# Editing a minibinder against a Thomasclavelia methyltransferase domain protein

The starting design is a 75-residue minibinder that lays one of its strands alongside a strand of its target, a methyltransferase domain protein from Thomasclavelia. All structures and binding changes here come from computer prediction, not laboratory measurement.

Target sequence, possibly one domain of the protein: MLFIEYTYNQFCPNAKILDIGCGDGTIWLNNQNKISNNISITLADISLKMLEECQNNTQHLPQIKTIEEADCYYLPYLDKSFDVVIANHVFMYFDDLPKALQEINRILKDDGIL

Starting binder: DVDLYAGIIDKSEGRILLIIEFRSEKEDRPKYLIIEVYDKEIARKILNAFKELAKENGLNLKISEEAKKFFEKFQ

Predicted structure:
């Protein structure tokens, strides 16, 4: 809820946003009036059951471009694919926090130089 | 340069919001990592892990005074 308010009012227009661990997508549904028309949102979770509910809850929102399974330790995204990554409730379960953060850093910045 | 801003919001539910802002001379717009957790110890572990990652990549990590104050009380 609070991170939605920060995304809309604090960040650049036309942002590409990834929500890792999106769950059933209720946070986006409950805040749909606050979602800028100009942003593109990818919803990702490792639980296919949650993603099924997420599709049902968010399929009417035009800003939701993709809903897919993804593992935070091995994200299927290119370097510098996103402007904002939202990681809600997923870090408490990480066995290898540095590895997860390294993947998130990769998809946020142009890291191909390493 | 990496500027860390930690917007710490202590609601009745105990939610903690960490916002990490990435700024680079090579990039035309800032990038953000936004993390919501319910445990101050987890938040501290995340911040420390990112400090180490920033150091390994030669990045300057700047921590806001609000975030420094929050974690000092954490002990």

In the binder's third strand, Tyr32, Ile34 and Glu36 form backbone hydrogen bonds with the target between Asp83 and His89. The binder's first two strands meet the target's N-terminal Leu2, Phe3 and Tyr6, while its first helix rests against target Phe91, Met92, Leu97, Leu101 and Gln102. Binder Arg29 and Lys31 both form salt bridges with target Asp83.

Every edit is to the binder, and each mutant is compared with the parent, meaning the best design so far.

## The paired strand and its neighbors

The first mutant combines E36Q, F50V and L59A. In the parent, Glu36 lies against target Asn88, Phe50 meets target Leu101, and Leu59 grazes target Lys109. The combination is predicted to be beneficial and becomes the parent.

Gln36 adds contact with target Phe3 and a backbone hydrogen bond to Ala87, and binder Ile34 reaches target Thr7. The two shortened side chains lose most or all of their contact. Fuller strand pairing may explain the gain, though no single edit can be credited.

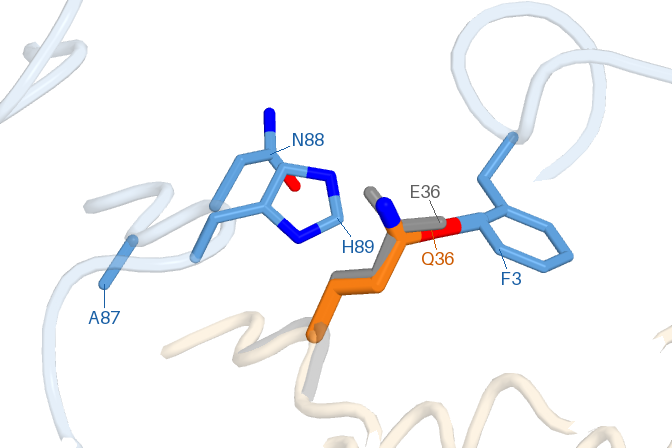
E36Q beside target Phe3, Ala87, Asn88 and His89, with the old side chain gray, the new one orange and target residues blue. These views use one predicted model apiece and draw its polar contacts as dashes; some don't hold up in repeat predictions, and the text doesn't count them.

Next come D10F, L17Y and V37L. Binder Asp10 has no stable partner, Leu17 sits against target Phe3 and Tyr6, and Val37 brushes target Phe91. This mutant scores below the parent and is dropped.

Phe10 covers target Met1, Phe3 and Tyr6, but Tyr17 keeps only Phe3, Leu37 loses contact, and binder Gln36 gives up its backbone bond to target His89. The added aromatic bulk may come at the expense of strand pairing.

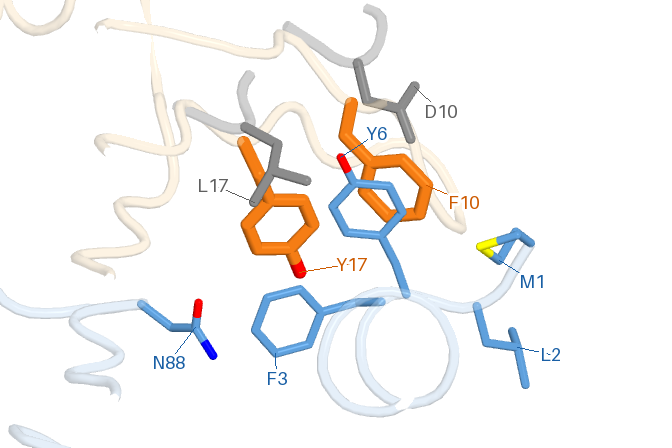
D10F and L17Y with target Met1, Leu2, Phe3 and Tyr6.

I34V is paired with V50F, a reversion. Binder Ile34 contacts target Thr7, Phe11 and Val84, while Val50 only just reaches target Leu101. The pair is computed to be unfavorable and is not kept.

Val34 retains its backbone bonds but now meets target Phe3 and Ile86, and Phe50 again rests on Leu101. Valine may underfill the space between the target's helix and strand, although the restored phenylalanine could also be responsible.

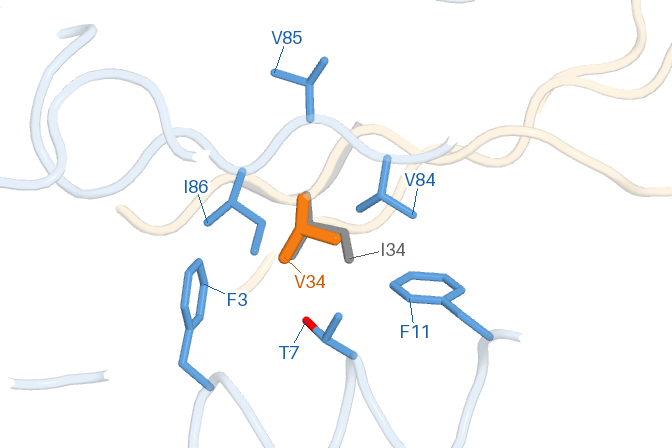
I34V among target Phe3, Thr7, Phe11, Val84 and Ile86.

Another mutant carries Y32F, Y38D and K45R. Binder Tyr32 leans on target Val84, Tyr38 on target His89, and Lys45 lightly on target Leu97. The set is predicted to be neutral, so the parent stands. All three replacements keep the same partners, which suggests that the hydroxyl of Tyr32 contributes little.

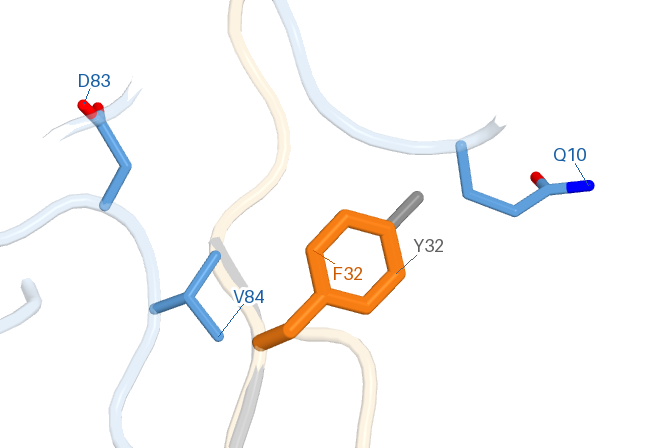
Y32F near target Gln10, Asp83 and Val84.

## The target's C-terminal tail

V2S changes a first-strand valine that skims target Gly112 and Ile113. The mutant is predicted to bind more tightly, and Ser2 is carried forward.

The serine sits against target Leu114 and hydrogen-bonds to its backbone. An exposed chain end offers free polar groups, which probably suit a small hydroxyl-bearing side chain better than valine's methyl groups.

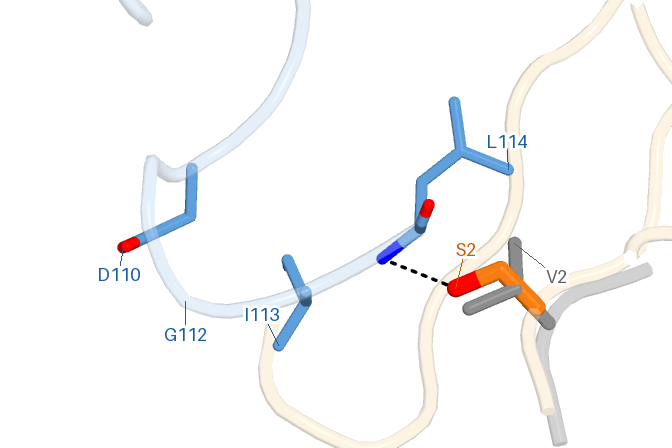
V2S beside target Gly112, Ile113 and Leu114.

## Both faces of the paired strand

Side chains alternate along a strand, so binder positions 33 and 34 face different surfaces. L33I alters a leucine lodged against target Val85 and Ile104. It is predicted to be deleterious, and leucine stays.

Ile33 touches target Ile104 and Leu108 but loses Val85. Isoleucine branches closer to the backbone, and that shape seems to fit less well despite its equal size.

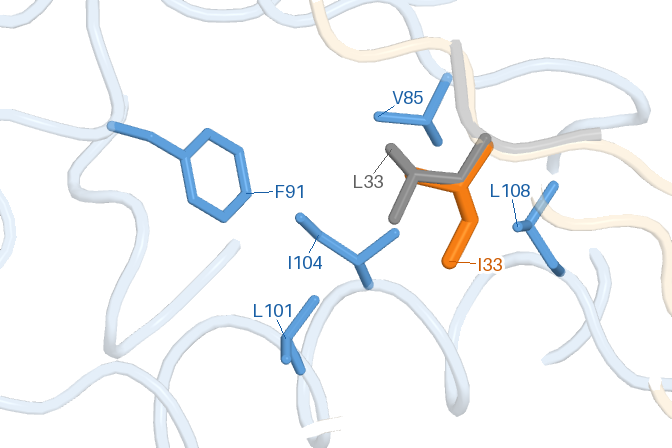
L33I among target Val85, Ile104 and Leu108.

I34L makes the opposite swap next door, where the parent's isoleucine contacts target Phe3, Thr7 and Val84. It scores about level with the parent and is not adopted. Leu34 meets target Tyr6, Val84 and Ile86 with its backbone bonds intact, apparently an even trade.

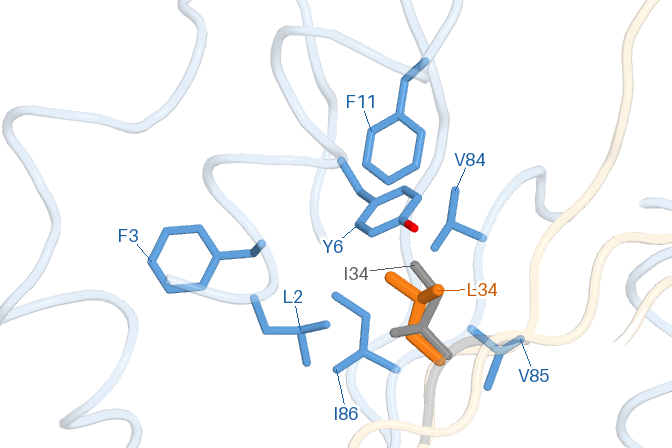
I34L with target Phe3, Tyr6, Val84 and Ile86.

L4F, L33Y and Y38F arrive together. Binder Leu4 grazes target Leu114, Leu33 sits against target Val85 and Ile104, and Tyr38 touches target His89. The mutant scores far below the parent and is discarded.

The binder cannot be placed reliably on the target, so there are no new contacts to read. A large, polar ring at the hydrophobic site of Leu33 is a plausible cause, but the other edits may contribute.

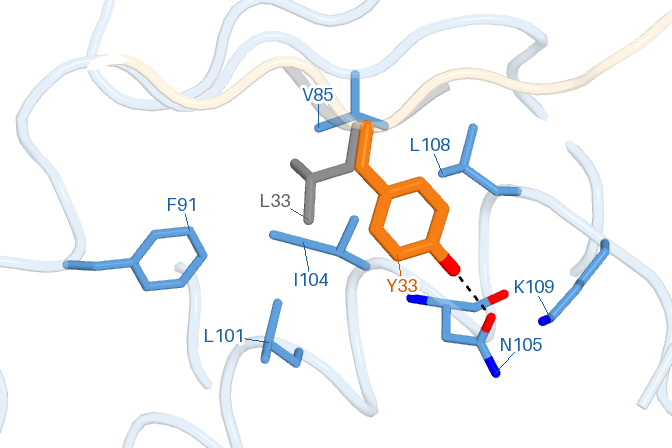
L33Y with target Val85, Phe91, Leu101, Ile104 and Leu108.

I34L returns alongside R29Y. Binder Ile34 still contacts target Phe3, Thr7 and Val84. Arg29, in the loop before the strand, touches target Cys12, hydrogen-bonds to the backbone of Pro13 and pairs with Asp83. This combination is computed to be favorable, and both edits enter the parent.

Tyr29 gives up those polar bonds and lies against target Cys12 and Pro13, while Leu34 meets target Phe3, Val84 and Ile86. Since I34L alone is neutral in the same parent, the tyrosine probably drives the gain, perhaps with the leucine's help. Aromatic rings often stack well on proline.

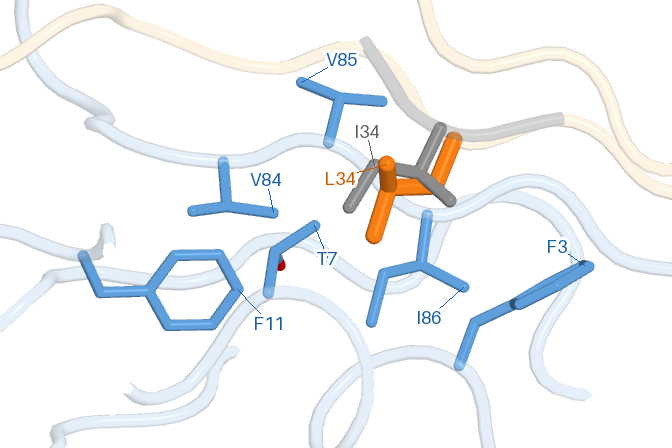
I34L with target Phe3, Thr7, Val84 and Ile86.

## The helix, loops and rim

D1E, K26R and A49D change three separate regions. Binder Asp1 has no lasting contact, Lys26 brushes target Asp110 and Ile113, and Ala49 just reaches target Leu97 and Leu101. Weaker binding is predicted, and the parent is retained.

Glu1 stays free and Arg26 remains marginal, but Asp49 presses on Leu97. Binder Phe22 also loses target Asn105, and binder Glu56 loses its hydrogen bond to target Gln102. A carboxylate against a hydrophobic patch is a likely cost, though it is not tested alone.

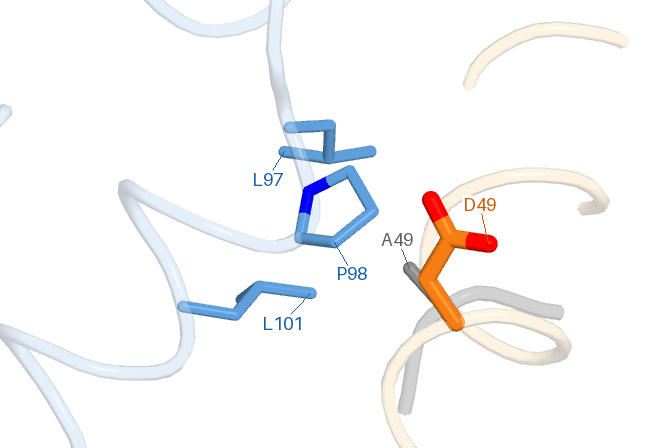
A49D facing target Leu97, Pro98 and Leu101.

K31S shortens a lysine that lies along target Leu108 and Asp83 and forms a salt bridge with the latter. The edit is predicted to be strongly deleterious and is rejected.

Ser31 hydrogen-bonds to the backbone of target Lys109 but keeps neither old partner. Binder Phe22 and Glu56 again lose target Asn105 and Gln102, while binder Leu4 and Asn57 pick up target Ile113. Lysine probably serves through its long hydrocarbon stem as well as its charge, and serine supplies neither.

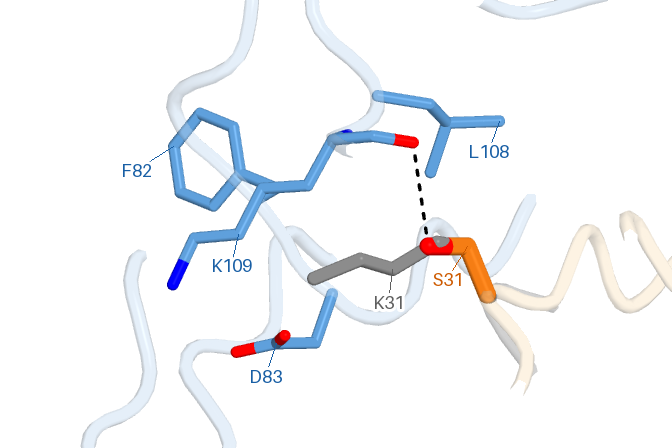
K31S near target Asp83, Leu108 and Lys109.

D1Y replaces the binder's first residue, which makes no consistent contact with the target. It is computed to be highly unfavorable, so Asp1 remains.

Tyr1 finds no partner either. Elsewhere, binder Phe22 and Glu56 lose the same contacts as before, while binder Gln36 gains a hydrogen bond to target His89 and binder Ile46 reaches target Leu97. These shifts do not explain so large a drop.

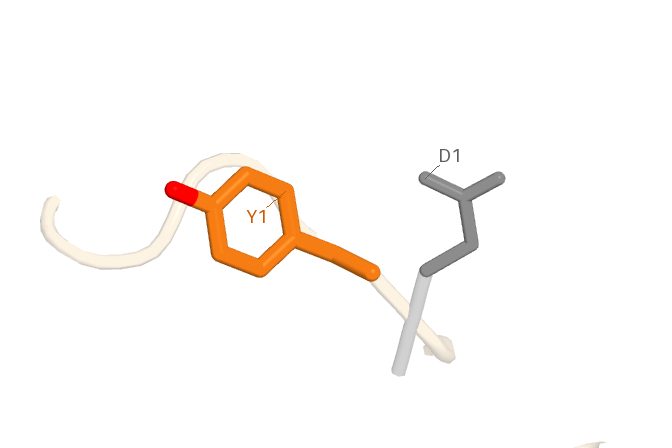
D1Y, with no target residue close enough to be drawn.

Y29M puts a flexible chain in place of the ring resting on target Cys12 and Pro13. The mutant is predicted to bind more weakly and is set aside. Met29 holds Cys12 but not Pro13, supporting the idea that covering the proline matters.

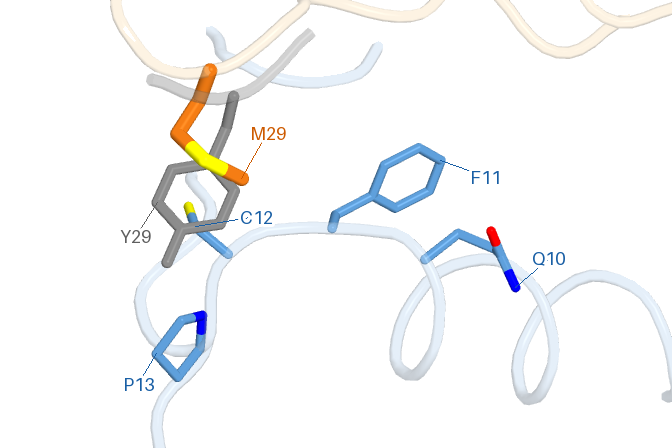
Y29M beside target Cys12 and Pro13.

K11L, K26R and E27R are tried together. Binder Lys11 has no steady partner, Lys26 skims target Asp110 and Ile113, and Glu27 sits near the like charge of Asp110. The predicted effect is neutral, leaving the parent unchanged.

Leu11 reaches target Tyr6, and Arg26 and Arg27 form salt bridges with target Asp111 and Asp110, respectively. However, binder Lys31 loses its bridge to target Asp83, and binder Phe22 and Glu56 lose contacts too. Gains and losses may cancel, and exposed salt bridges often add little because water competes for the charges.

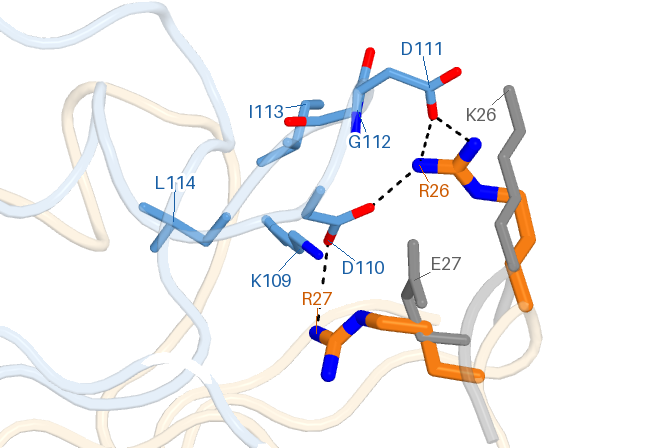
K26R and E27R by the target loop containing Asp110 and Asp111.

Y29N puts a small amide where tyrosine covers target Cys12 and Pro13. It scores below the parent, which keeps its tyrosine. Asn29 makes no stable contact, and binder Leu53 and Glu56 both lose target Gln102. Asparagine is probably too short and polar for this patch.

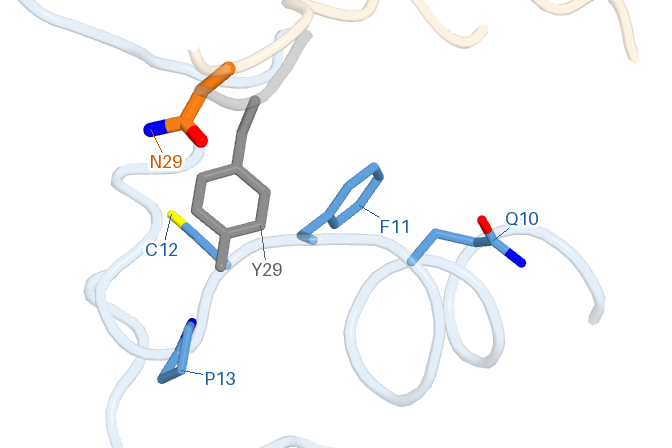
Y29N beside target Cys12 and Pro13.

K11L and Y32F reappear with N57L. Binder Lys11 lacks a stable contact, Tyr32 lies against target Phe11 and Val84, and Asn57 grazes target Asn105 and Lys109. The trio is predicted to be beneficial and becomes the parent.

Leu11 only brushes target Phe3, Phe32 adds target Gln10, and Leu57 settles against Asn105. Binder Leu34 also gains target Ile4. The first two edits have appeared in neutral mutants, which hints at a role for Leu57, but none of the three is isolated.

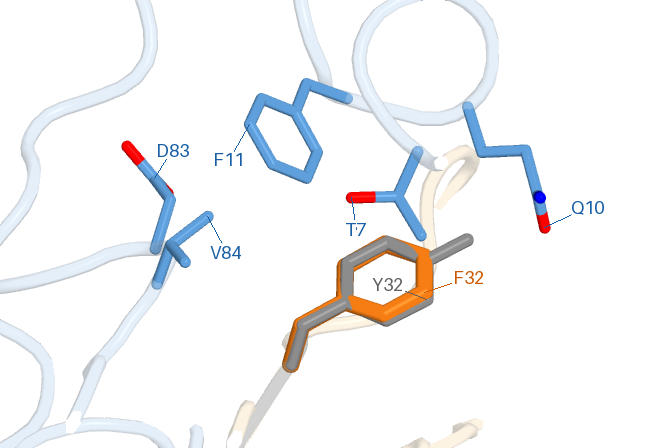
Y32F among target Gln10, Phe11, Asp83 and Val84.

## The interface as a whole

This parent is the best design overall. It carries V2S, K11L, R29Y, Y32F, I34L, E36Q, F50V, N57L and L59A, and it scores far above the start, with a confidently predicted interface.

Final binder: DSDLYAGIIDLSEGRILLIIEFRSEKEDYPKFLLIQVYDKEIARKILNAVKELAKELGANLKISEEAKKFFEKFQ

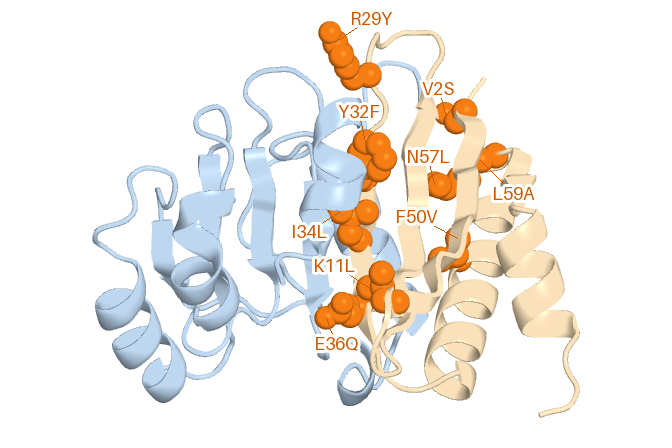
The final complex, with the target pale blue, the binder pale orange and side chains that differ from the start as orange spheres.

The predictions favor a binder strand whose positions 32, 34 and 36 pair with the target backbone from Asp83 to His89. Along that strand they prefer a long, positive lysine at 31 and leucine at 33, and the best design has an aromatic ring at 32 and glutamine at 36. Leucine or isoleucine serves at 34.

Around this core, they favor tyrosine at 29 over target Cys12 and Pro13, and a small hydrogen-bonding residue at 2, which in the final model reaches target Lys109. The binder helix presents hydrophobic side chains at 42, 46, 49, 53 and 57 to the target surface from Phe91 to Asn105.

The predictions argue against serine at 31, isoleucine at 33, methionine or asparagine at 29 and, for unclear reasons, tyrosine at 1. With less certainty, since these edits came in groups, they also discourage tyrosine at 33, valine at 34, a negative charge at 49 and extra aromatic bulk at 10 and 17.